# Mutating a minibinder against a DYRK4-like kinase

The target was dual specificity tyrosine-phosphorylation-regulated kinase 4-like from Gadus chalcogrammus, possibly just one domain of the protein.

Target sequence: MRPPNASTVFRKHLTPFEQRGIKQYKEVWYLGIAEEKVQETFPLRSGYDDRKGHYKMVIKDHIAYRYEVLELMGEGTFGRVLKCRDHQTQQLVAMKVIANDQRYADEAMAEVEILELLQKDDEDGVANVVHMKEYFQFRDHLCISFDLMGWVWKTKASYPA

Starting binder, 63 residues: MSEEEFEKALKYLFKLFKRVEKKVKKKGEKEGDKKKSKKENKILGKFFKKEFKELKKAYKASQ

Backbone model:
Amino acid sequence: MRPPNASTVFRKHLTPFEQRGIKQYKEVWYLGIAEEKVQETFPLRSGYDDRKGHYKMVIKDHIAYRYEVLELMGEGTFGRVLKCRDHQTQQLVAMKVIANDQRYADEAMAEVEILELLQKDDEDGVANVVHMKEYFQFRDHLCISFDLMGWVWKTKASYPA
Amino acid sequence: MSEEEFEKALKYLFKLFKRVEKKVKKKGEKEGDKKKSKKENKILGKFFKKEFKELKKAYKASQ
């Protein structure tokens, strides 16, 4: 569904913040059906951060109008790792949601850059080195998605000398 | 997975990580940012350790 149509048709299911923000997306795959969505709070924070700067995850809400939040898998000073359903592919992913803190965002981007170099140099995917799928900003949090499945070394691939 | 296949895969993994290490070092020298280069090398080492562990797991599972 295209964003303008989603905003008009499903307005009663979107918070005021979502009604504005959904227009930035070319495609909408999931709107979130949580019983209680986080409401925008006005002051210094985006309203989606807890006291530690971690993303206020809500089970069955969306990330980027595509991923459904299923459960918290882990947490650290960097932020949180969420189990999500990707409604575009119907696959499960691990979503690393970095705390809204520039130091942790910078560290996470350094990791992303290294993962991209490894993926680029392993063009045939022989080593199965990296499970990162994509990264993006959502509600002031860097989000990085990873495959939950499939770090199986390929037995058919020849290993270059 | 045979022992020979494991050794070949390990050599491939090592060569891949050495190539990326060289790219990180060259970039760090051009930019003059030793702190960034040190951080990137630590990250690369972390990823190598993870992939080596997974390769050993696959070898052990095949025995």
């Amino acid at each position: 569904m295209r964003p303008p149509n989603a905003s008009t048709v499903f307005r009663k299911h979107l918070t005021p913040f979502e009604q504005r923000g959904i227009k930035q997306y070319k495609e909408v795959w999931y709107l979130g059906i949580a019983e209680e969505k986080v409401q925008e709070t006005f002051p210094l924070r985006s309203g989606y951060d807890d006291r530690k700067g971690h993303y206020k995850m809500v089970i069955k809400d969306h990330i980027a109008y595509r991923y459904e939040v299923l459960e918290l898998m882990g947490e650290g000073t960097f932020g949180r790792v969420l189990k999500c359903r990707d409604h575009q592919t119907q696959q499960l992913v691990a979503m690393k949601v970095i705390a809204n803190d520039q130091r942790y965002a910078d560290e996470a981007m350094a990791e992303v850059e290294i993962l991209e170099l490894l993926q680029k140099d392993d063009e045939d995917g022989v080593a199965n080195v990296v499970h990162m799928k994509e990264y993006f900003q959502f509600r002031d949090h860097l989000c990085i998605s990873f495959d939950l499945m499939g770090w199986v070394w390929k037995t058919k691939a020849s290993y270059p000398a | 997975m045979s022992e020979e296949e494991f050794e070949k895969a390990l050599k491939y993994l090592f060569k891949l990580f050495k190539r990326v290490e060289k790219k990180v070092k060259k970039k760090g020298e051009k930019e003059g940012d030793k702190k960034k280069s040190k951080k990137e090398n630590k990250i690369l080492g972390k990823f190598f350790k993870k992939e080596f562990k997974e390769l050993k797991k696959a070898y052990k599972a095949s025995q």

The site combined a helical stretch of the target, carrying acidic Glu111, Glu113 and Asp121 alongside nonpolar Ile114, Leu115 and Leu118, with loops containing Asp122, Ala127, Trp151 and Trp153. The binder faced it with two helices, and its starting sequence served as the first lead. Every structure here was predicted, and every outcome was computed from those models rather than measured.

## Leu44→Lys

The first candidate, Leu44→Lys in binder helix 2, ranked far worse than the start. The leucine had rested against target Ile114 and Leu118, whereas the mutant could not be placed reliably. Burying a charge against these nonpolar side chains was probably too costly.

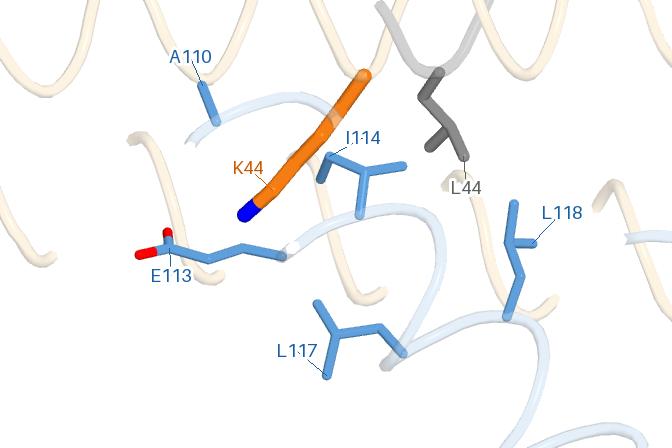
Binder Leu44→Lys overlaid on the starting pose near target Ile114 and Leu118, with the old side chain gray, the new one orange and target residues blue. In every panel, a dashed line is a polar contact in that particular model; only those that persist from model to model count as bonds in the text.

## Leu13→Ile and Glu40→Val

Together, Leu13→Ile and Glu40→Val were predicted to diminish binding. Binder residue 13 only grazed the target in either form. Val40 kept the contact with target Ile114 and removed a negative charge beside target Glu113, while binder Phe47 lost target Leu118. Relieving charge repulsion should be favorable, so the contacts offered no clear explanation.

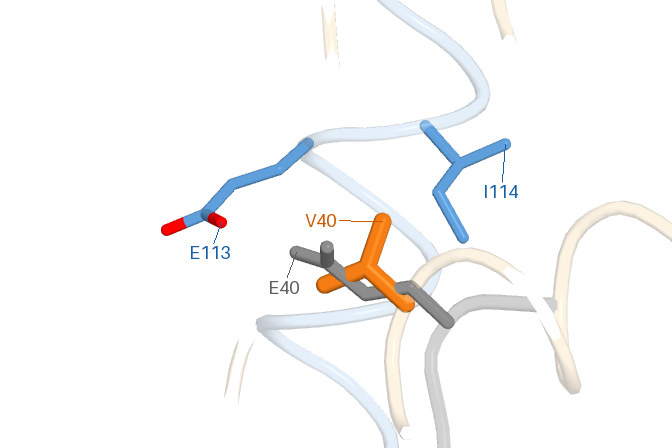
Binder Glu40→Val beside target Glu113 and Ile114.

## Leu16→Ile and Phe47→Leu

Pairing Leu16→Ile with Phe47→Leu left the ranking about the same. Binder Ile16 kept target Asp122 but let go of Leu118 and Asp121. Binder Leu47 traded target Leu118 for Glu111, and the salt bridge from binder Lys46 to Glu111 disappeared. The pair was tolerated despite these losses, but was not kept.

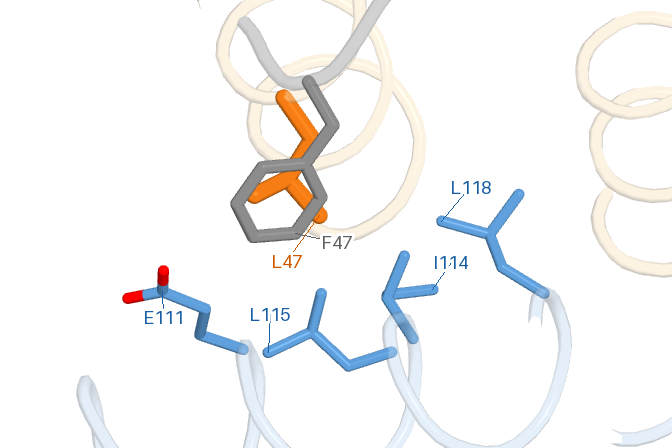
Binder Phe47→Leu among target Glu111, Ile114, Leu115 and Leu118.

## Val20→Arg and Lys46→Tyr

With Val20→Arg and Lys46→Tyr, the modelled interaction got much weaker, and no trustworthy pose emerged. Binder Val20 had sat against target Leu117, Leu118 and Asp121, a spot that may not accommodate a long, charged arginine. Tyrosine also could not reproduce the Lys46 salt bridge to target Glu111. Either mutation could have been responsible.

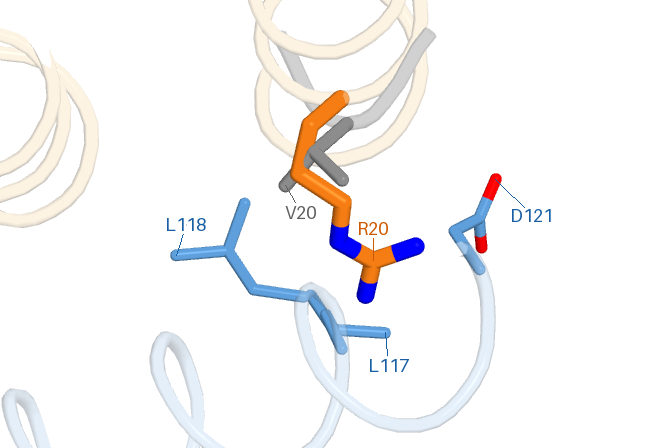
Binder Val20→Arg overlaid on the starting pose near target Leu117, Leu118 and Asp121.

## Tyr12→Trp

Tyr12→Trp, in binder helix 1, was expected to hurt binding badly. The tyrosine had hydrogen-bonded to target Asp122 while lying against Val126, Ala127 and Pro160. With tryptophan, the binder's placement became uncertain, suggesting that a bulkier ring without the hydroxyl suited this loop poorly.

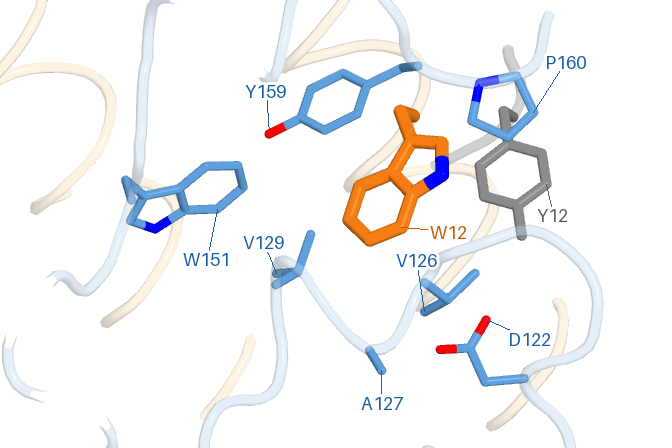
Binder Tyr12→Trp near target Asp122, Val126, Ala127 and Pro160.

## Phe17→Leu and Leu44→Phe

The candidate carrying Phe17→Leu and Leu44→Phe ranked far worse and gave no dependable pose. Both original binder residues had touched target Leu118, with Leu44 also meeting Ile114. Since both replacements were nonpolar, shape probably mattered as well as hydrophobicity, though their effects could not be separated.

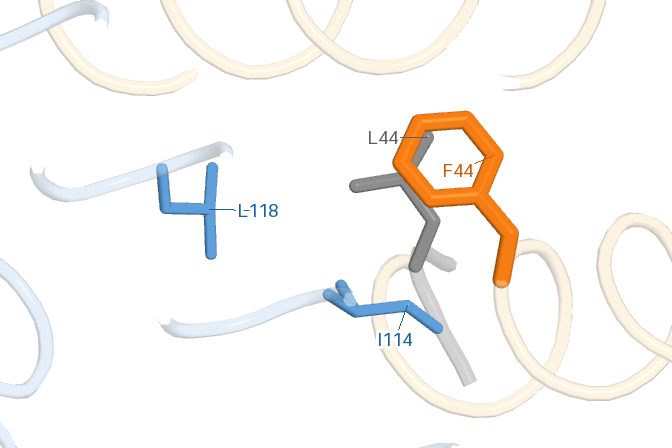
Binder Leu44→Phe beside target Ile114 and Leu118.

## Glu40→Leu

Glu40→Leu was predicted to boost binding, and this candidate became the current lead. The binder's glutamate had touched target Ile114 but sat close to the like-charged Glu113. Leucine removed that repulsion and packed against target Ala110, Glu113 and Ile114, although binder Phe47 lost target Leu118. Valine had also removed the charge, in a pair that ranked worse, so leucine's longer reach may have mattered.

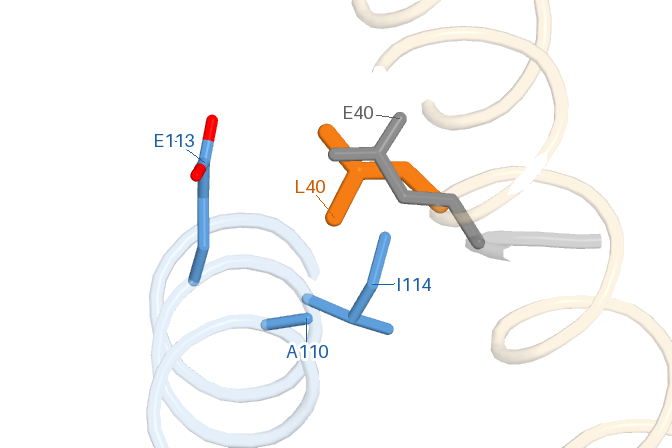
Binder Glu40→Leu against target Ala110, Glu113 and Ile114.

## Phe17→Tyr and Glu51→Asn

Adding Phe17→Tyr and Glu51→Asn made the modelled interaction stronger, and both were carried forward. Binder Tyr17 stayed on target Leu118. Where binder Glu51 had simply touched target Ala127 and Val129, Asn51 hydrogen-bonded to the Ala127 backbone and met Trp151. Binder Phe47 also gained target Leu118 and Trp151, and binder Lys39 reached target Ala110. The hydrogen bond was a plausible contributor, but neither mutation was tested alone.

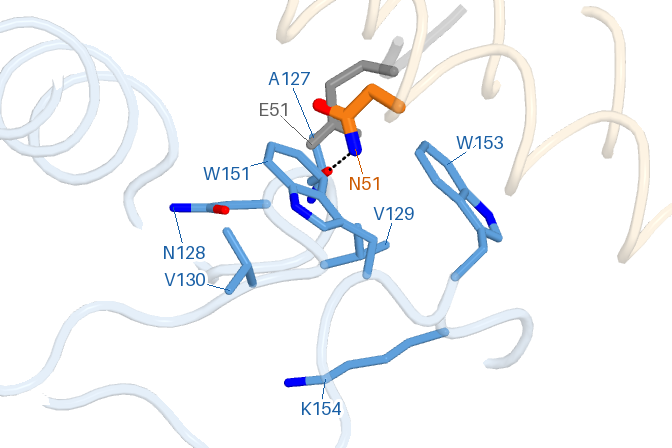
Binder Glu51→Asn near target Ala127, Val129 and Trp151.

## Leu55→Asn

Leu55→Asn ranked worse than the current lead. The binder's leucine had covered target Trp153, while asparagine merely brushed Asn128. Binder Phe47, Lys50 and Asn51 all lost target Trp151 too, suggesting that a nonpolar side chain here helped hold helix 2 against both tryptophans.

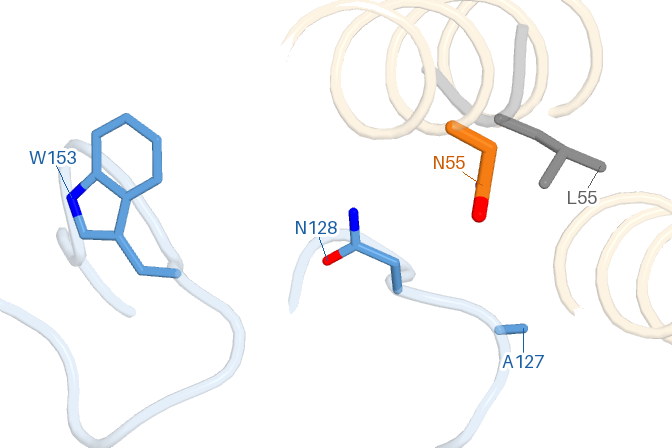
Binder Leu55→Asn near target Ala127, Asn128 and Trp153.

## Asn51→Gln

Lengthening a side chain with Asn51→Gln was predicted to diminish binding sharply. Glutamine lost the hydrogen bond to the target's Ala127 backbone and only skimmed Val129 and Trp151. Contacts shifted elsewhere, with binder Phe48 taking up target Leu118 and binder Tyr17 losing it. One extra methylene apparently put the amide out of position.

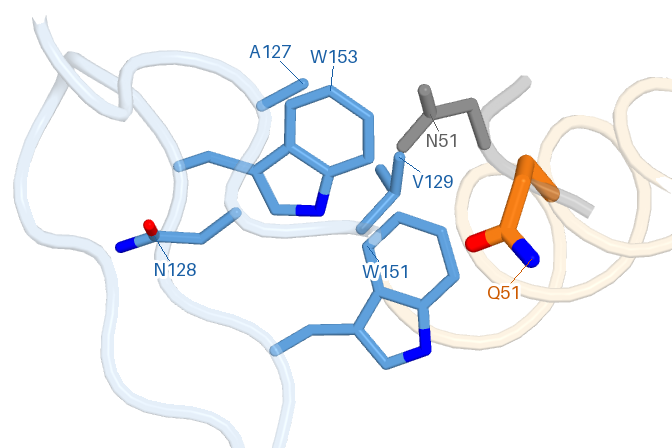
Binder Asn51→Gln near target Ala127, Val129 and Trp151.

## Lys39→Asn and Ala58→Trp

The combination of Lys39→Asn and Ala58→Trp was expected to hurt. Binder Asn39 retained little of the lysine's contact with target Ala110. Binder Trp58 kept target Trp153 and added Trp151, but binder Phe47 and Asn51 lost that ring. The large side chain may have displaced useful contacts, though the mutation at 39 could share the blame.

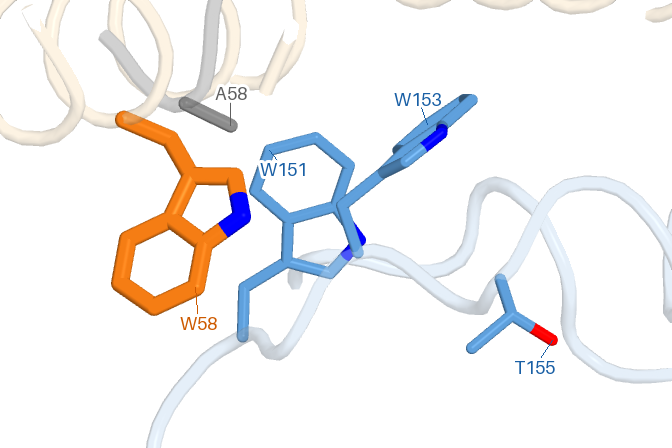
Binder Ala58→Trp beside target Trp151 and Trp153.

## Lys39→Arg and Lys46→Arg

Lys39→Arg with Lys46→Arg made essentially no difference to predicted binding. Binder Arg39 exchanged contact with target Ala110 for a salt bridge to Glu107, and binder Arg46 bridged to Glu107 as well as Glu111. Water competes for exposed charges, which may explain why the extra pairing brought no gain. The lysines stayed.

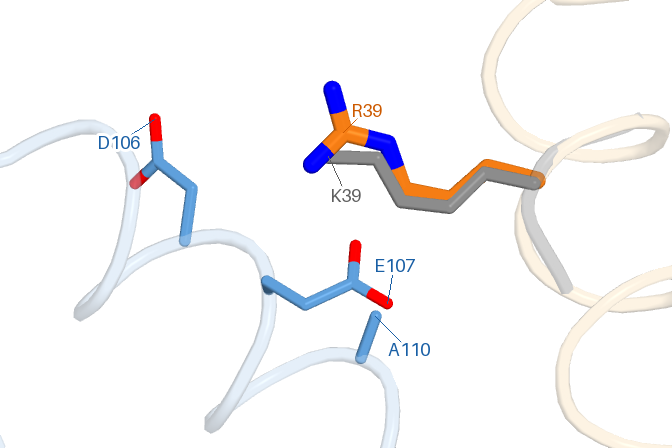
Binder Lys39→Arg near target Asp106, Glu107 and Ala110.

## Asn41→Leu

After Asn41→Leu, the candidate ranked about level with the current lead and was set aside. Neither side chain touched the target consistently. Binder Asn51 gained a hydrogen bond to target Trp153, while binder Phe47 lost target Trp151 and binder Ala58 lost Trp153, with no apparent net effect.

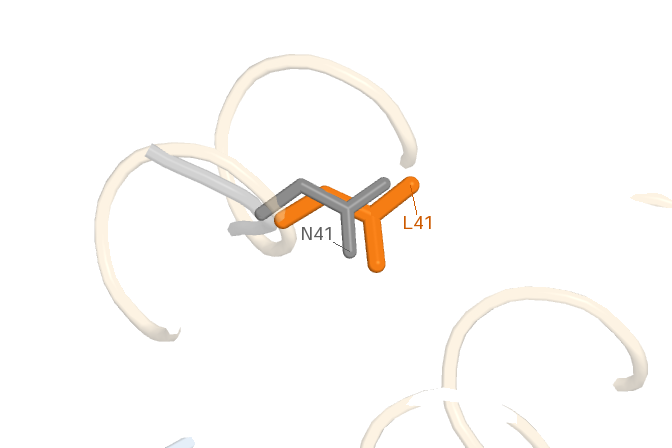
Binder Asn41→Leu, with no target residue near enough to be drawn.

## Lys46→Arg and Leu55→Asn

The modelled interaction got weaker with Lys46→Arg and Leu55→Asn. Binder Arg46 again paired with target Glu107 and Glu111, while binder Asn55 gave up target Trp153 and scarcely reached Ala127. Helix 1 also lost target Tyr159 and Pro160. Asn55 was the likelier cause, having already ranked worse alone.

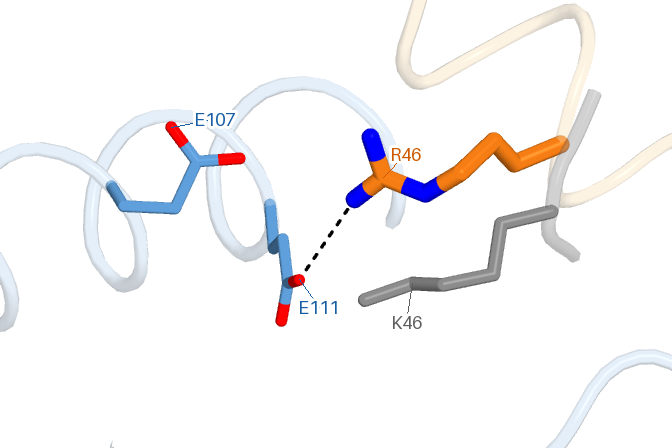
Binder Lys46→Arg beside target Glu107 and Glu111.

## Tyr17→Trp and Leu40→Ile

Tyr17→Trp plus Leu40→Ile ranked far worse, leaving the binder's position unresolved. Binder Tyr17 had lain on target Leu118, and binder Leu40 on target Ala110, Glu113 and Ile114. The larger ring may have crowded the interface, or isoleucine, branched near the backbone like valine, may have fitted poorly.

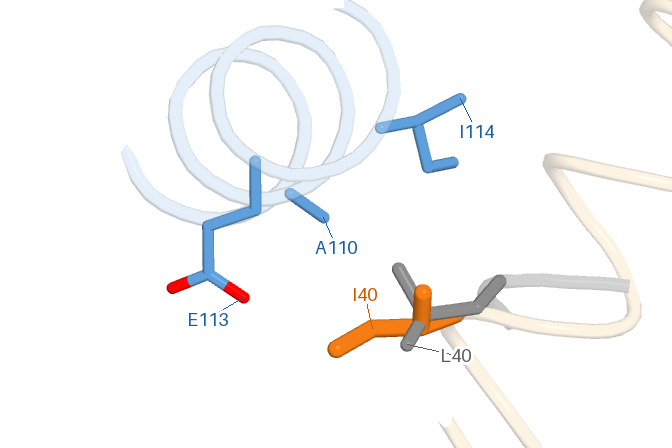
Binder Leu40→Ile near target Ala110, Glu113 and Ile114.

## Leu16→Asp and Lys23→Arg

Introducing Leu16→Asp and Lys23→Arg was expected to hurt severely, and no credible pose resulted. Binder Leu16 had nestled against target Leu118, Asp121 and Asp122, so aspartate would replace nonpolar packing with a charge beside like charges. That seemed the likelier problem, since arginine could in principle preserve the binder's Lys23 salt bridge to Asp121.

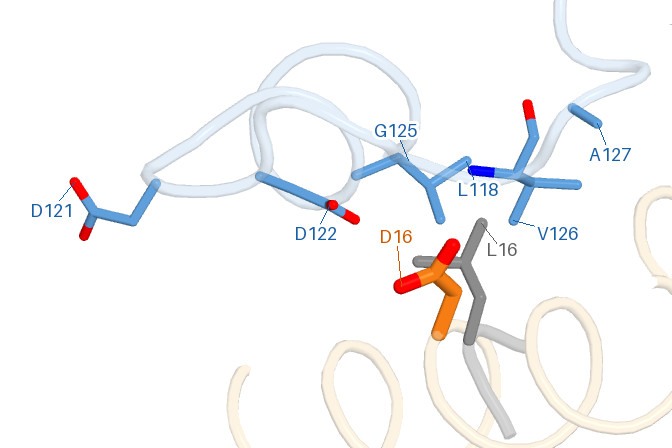
Binder Leu16→Asp near target Leu118, Asp121 and Asp122.

## Phe47→Leu

On its own, Phe47→Leu was predicted to diminish binding. The binder's ring had spanned target Glu111, Ile114, Leu115, Leu118 and Trp151, while leucine held only Leu115. The Lys46 salt bridge to target Glu111 broke as well. This mutation had been tolerated alongside Leu16→Ile in the starting design, so its cost may have depended on context, including the ring's newer contact with Trp151.

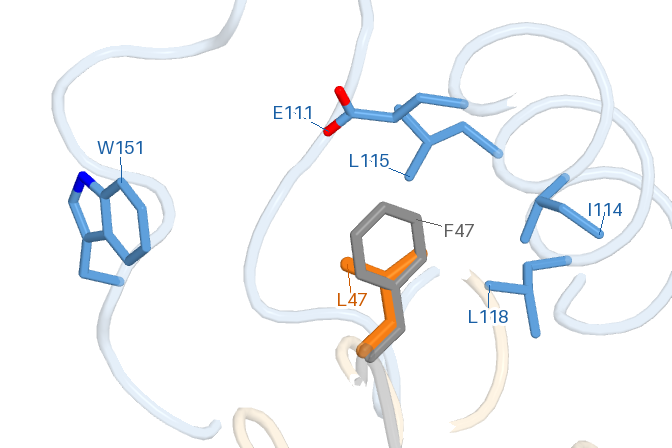
Binder Phe47→Leu among target Glu111, Ile114, Leu115, Leu118 and Trp151.

## Glu54→Asp and Leu55→Gln

Glu54→Asp together with Leu55→Gln ranked worse. Binder Glu54 and Leu55 had lain against target Trp151 and Trp153, respectively, and their replacements made only glancing contacts with nearby residues. Binder Ala9 also lost target Trp153. The result echoed the cost of a polar residue at 55, though the shorter Asp54 may have contributed.

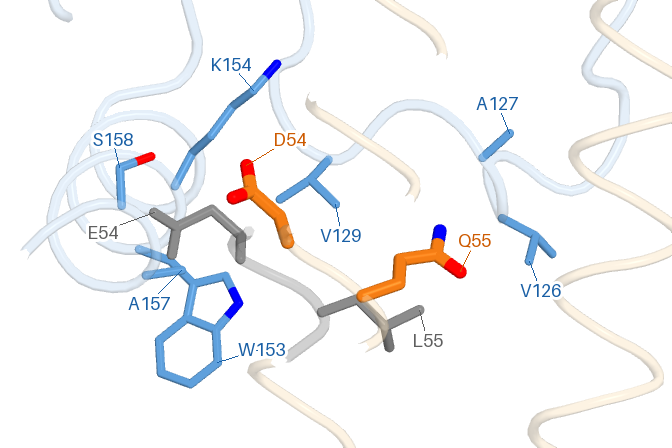
Binder Glu54→Asp and Leu55→Gln near target Val126, Ala127, Trp153 and Lys154.

## Leu13→Ile and Ile43→Val

With Leu13→Ile and Ile43→Val, the modelled interaction got stronger, and both mutations were kept. Binder Ile13 retained target Trp153 and added Ala127. The smaller binder Val43 released target Ala110 but held Glu111 and Ile114, while binder Phe47 lost target Leu118 and binder Val20 lost target Asp121. Ile13 had earlier appeared in a pair that ranked worse, so the gain could not be assigned to it alone.

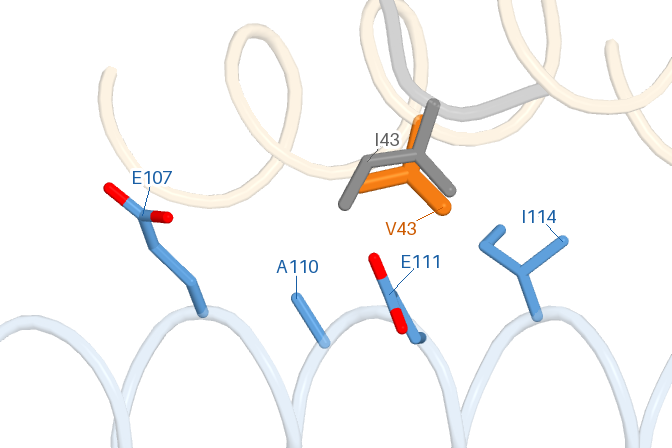
Binder Ile43→Val near target Ala110, Glu111 and Ile114.

## The resulting design

That candidate was the best overall, combining Leu13→Ile, Phe17→Tyr, Glu40→Leu, Ile43→Val and Glu51→Asn. It ranked far better than the start, and its interface was predicted with confidence.

Final binder: MSEEEFEKALKYIFKLYKRVEKKVKKKGEKEGDKKKSKKLNKVLGKFFKKNFKELKKAYKASQ

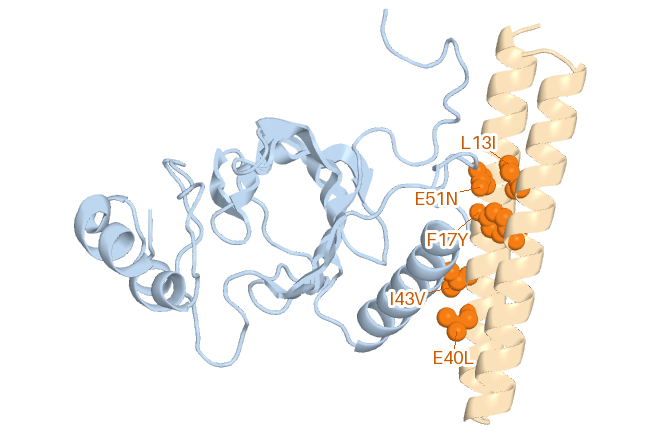
The whole final complex, with the target pale blue, the binder pale orange and side chains that differ from the start as orange spheres.

## What this target wants

The predictions favored a closely fitted nonpolar face over the target's Ile114, Leu115 and Leu118. The binder supplied it with Leu16, Tyr17, Val20, Leu40, Val43, Leu44 and the broad ring of Phe47. Leucine at 40 was preferred to an acid beside target Glu113.

At the target's loops, the models favored binder Tyr12 hydrogen-bonding to Asp122 and the short amide of binder Asn51 meeting the Ala127 backbone. Target Trp153 was best served by nonpolar cover, notably from binder Leu55, with Ile13 alongside. Around the rim, binder Arg19, Lys23, Lys27, Lys36 and Lys46 paired with the target's acids, although further salt bridges brought no predicted gain.

The single mutations argued against lysine at binder position 44, tryptophan at 12, glutamine at 51, asparagine at 55 and, once the ring reached target Trp151, leucine at 47. Paired mutations suggested, less firmly, avoiding charge at 16 and 20 and extra bulk at 17, 44 and 58.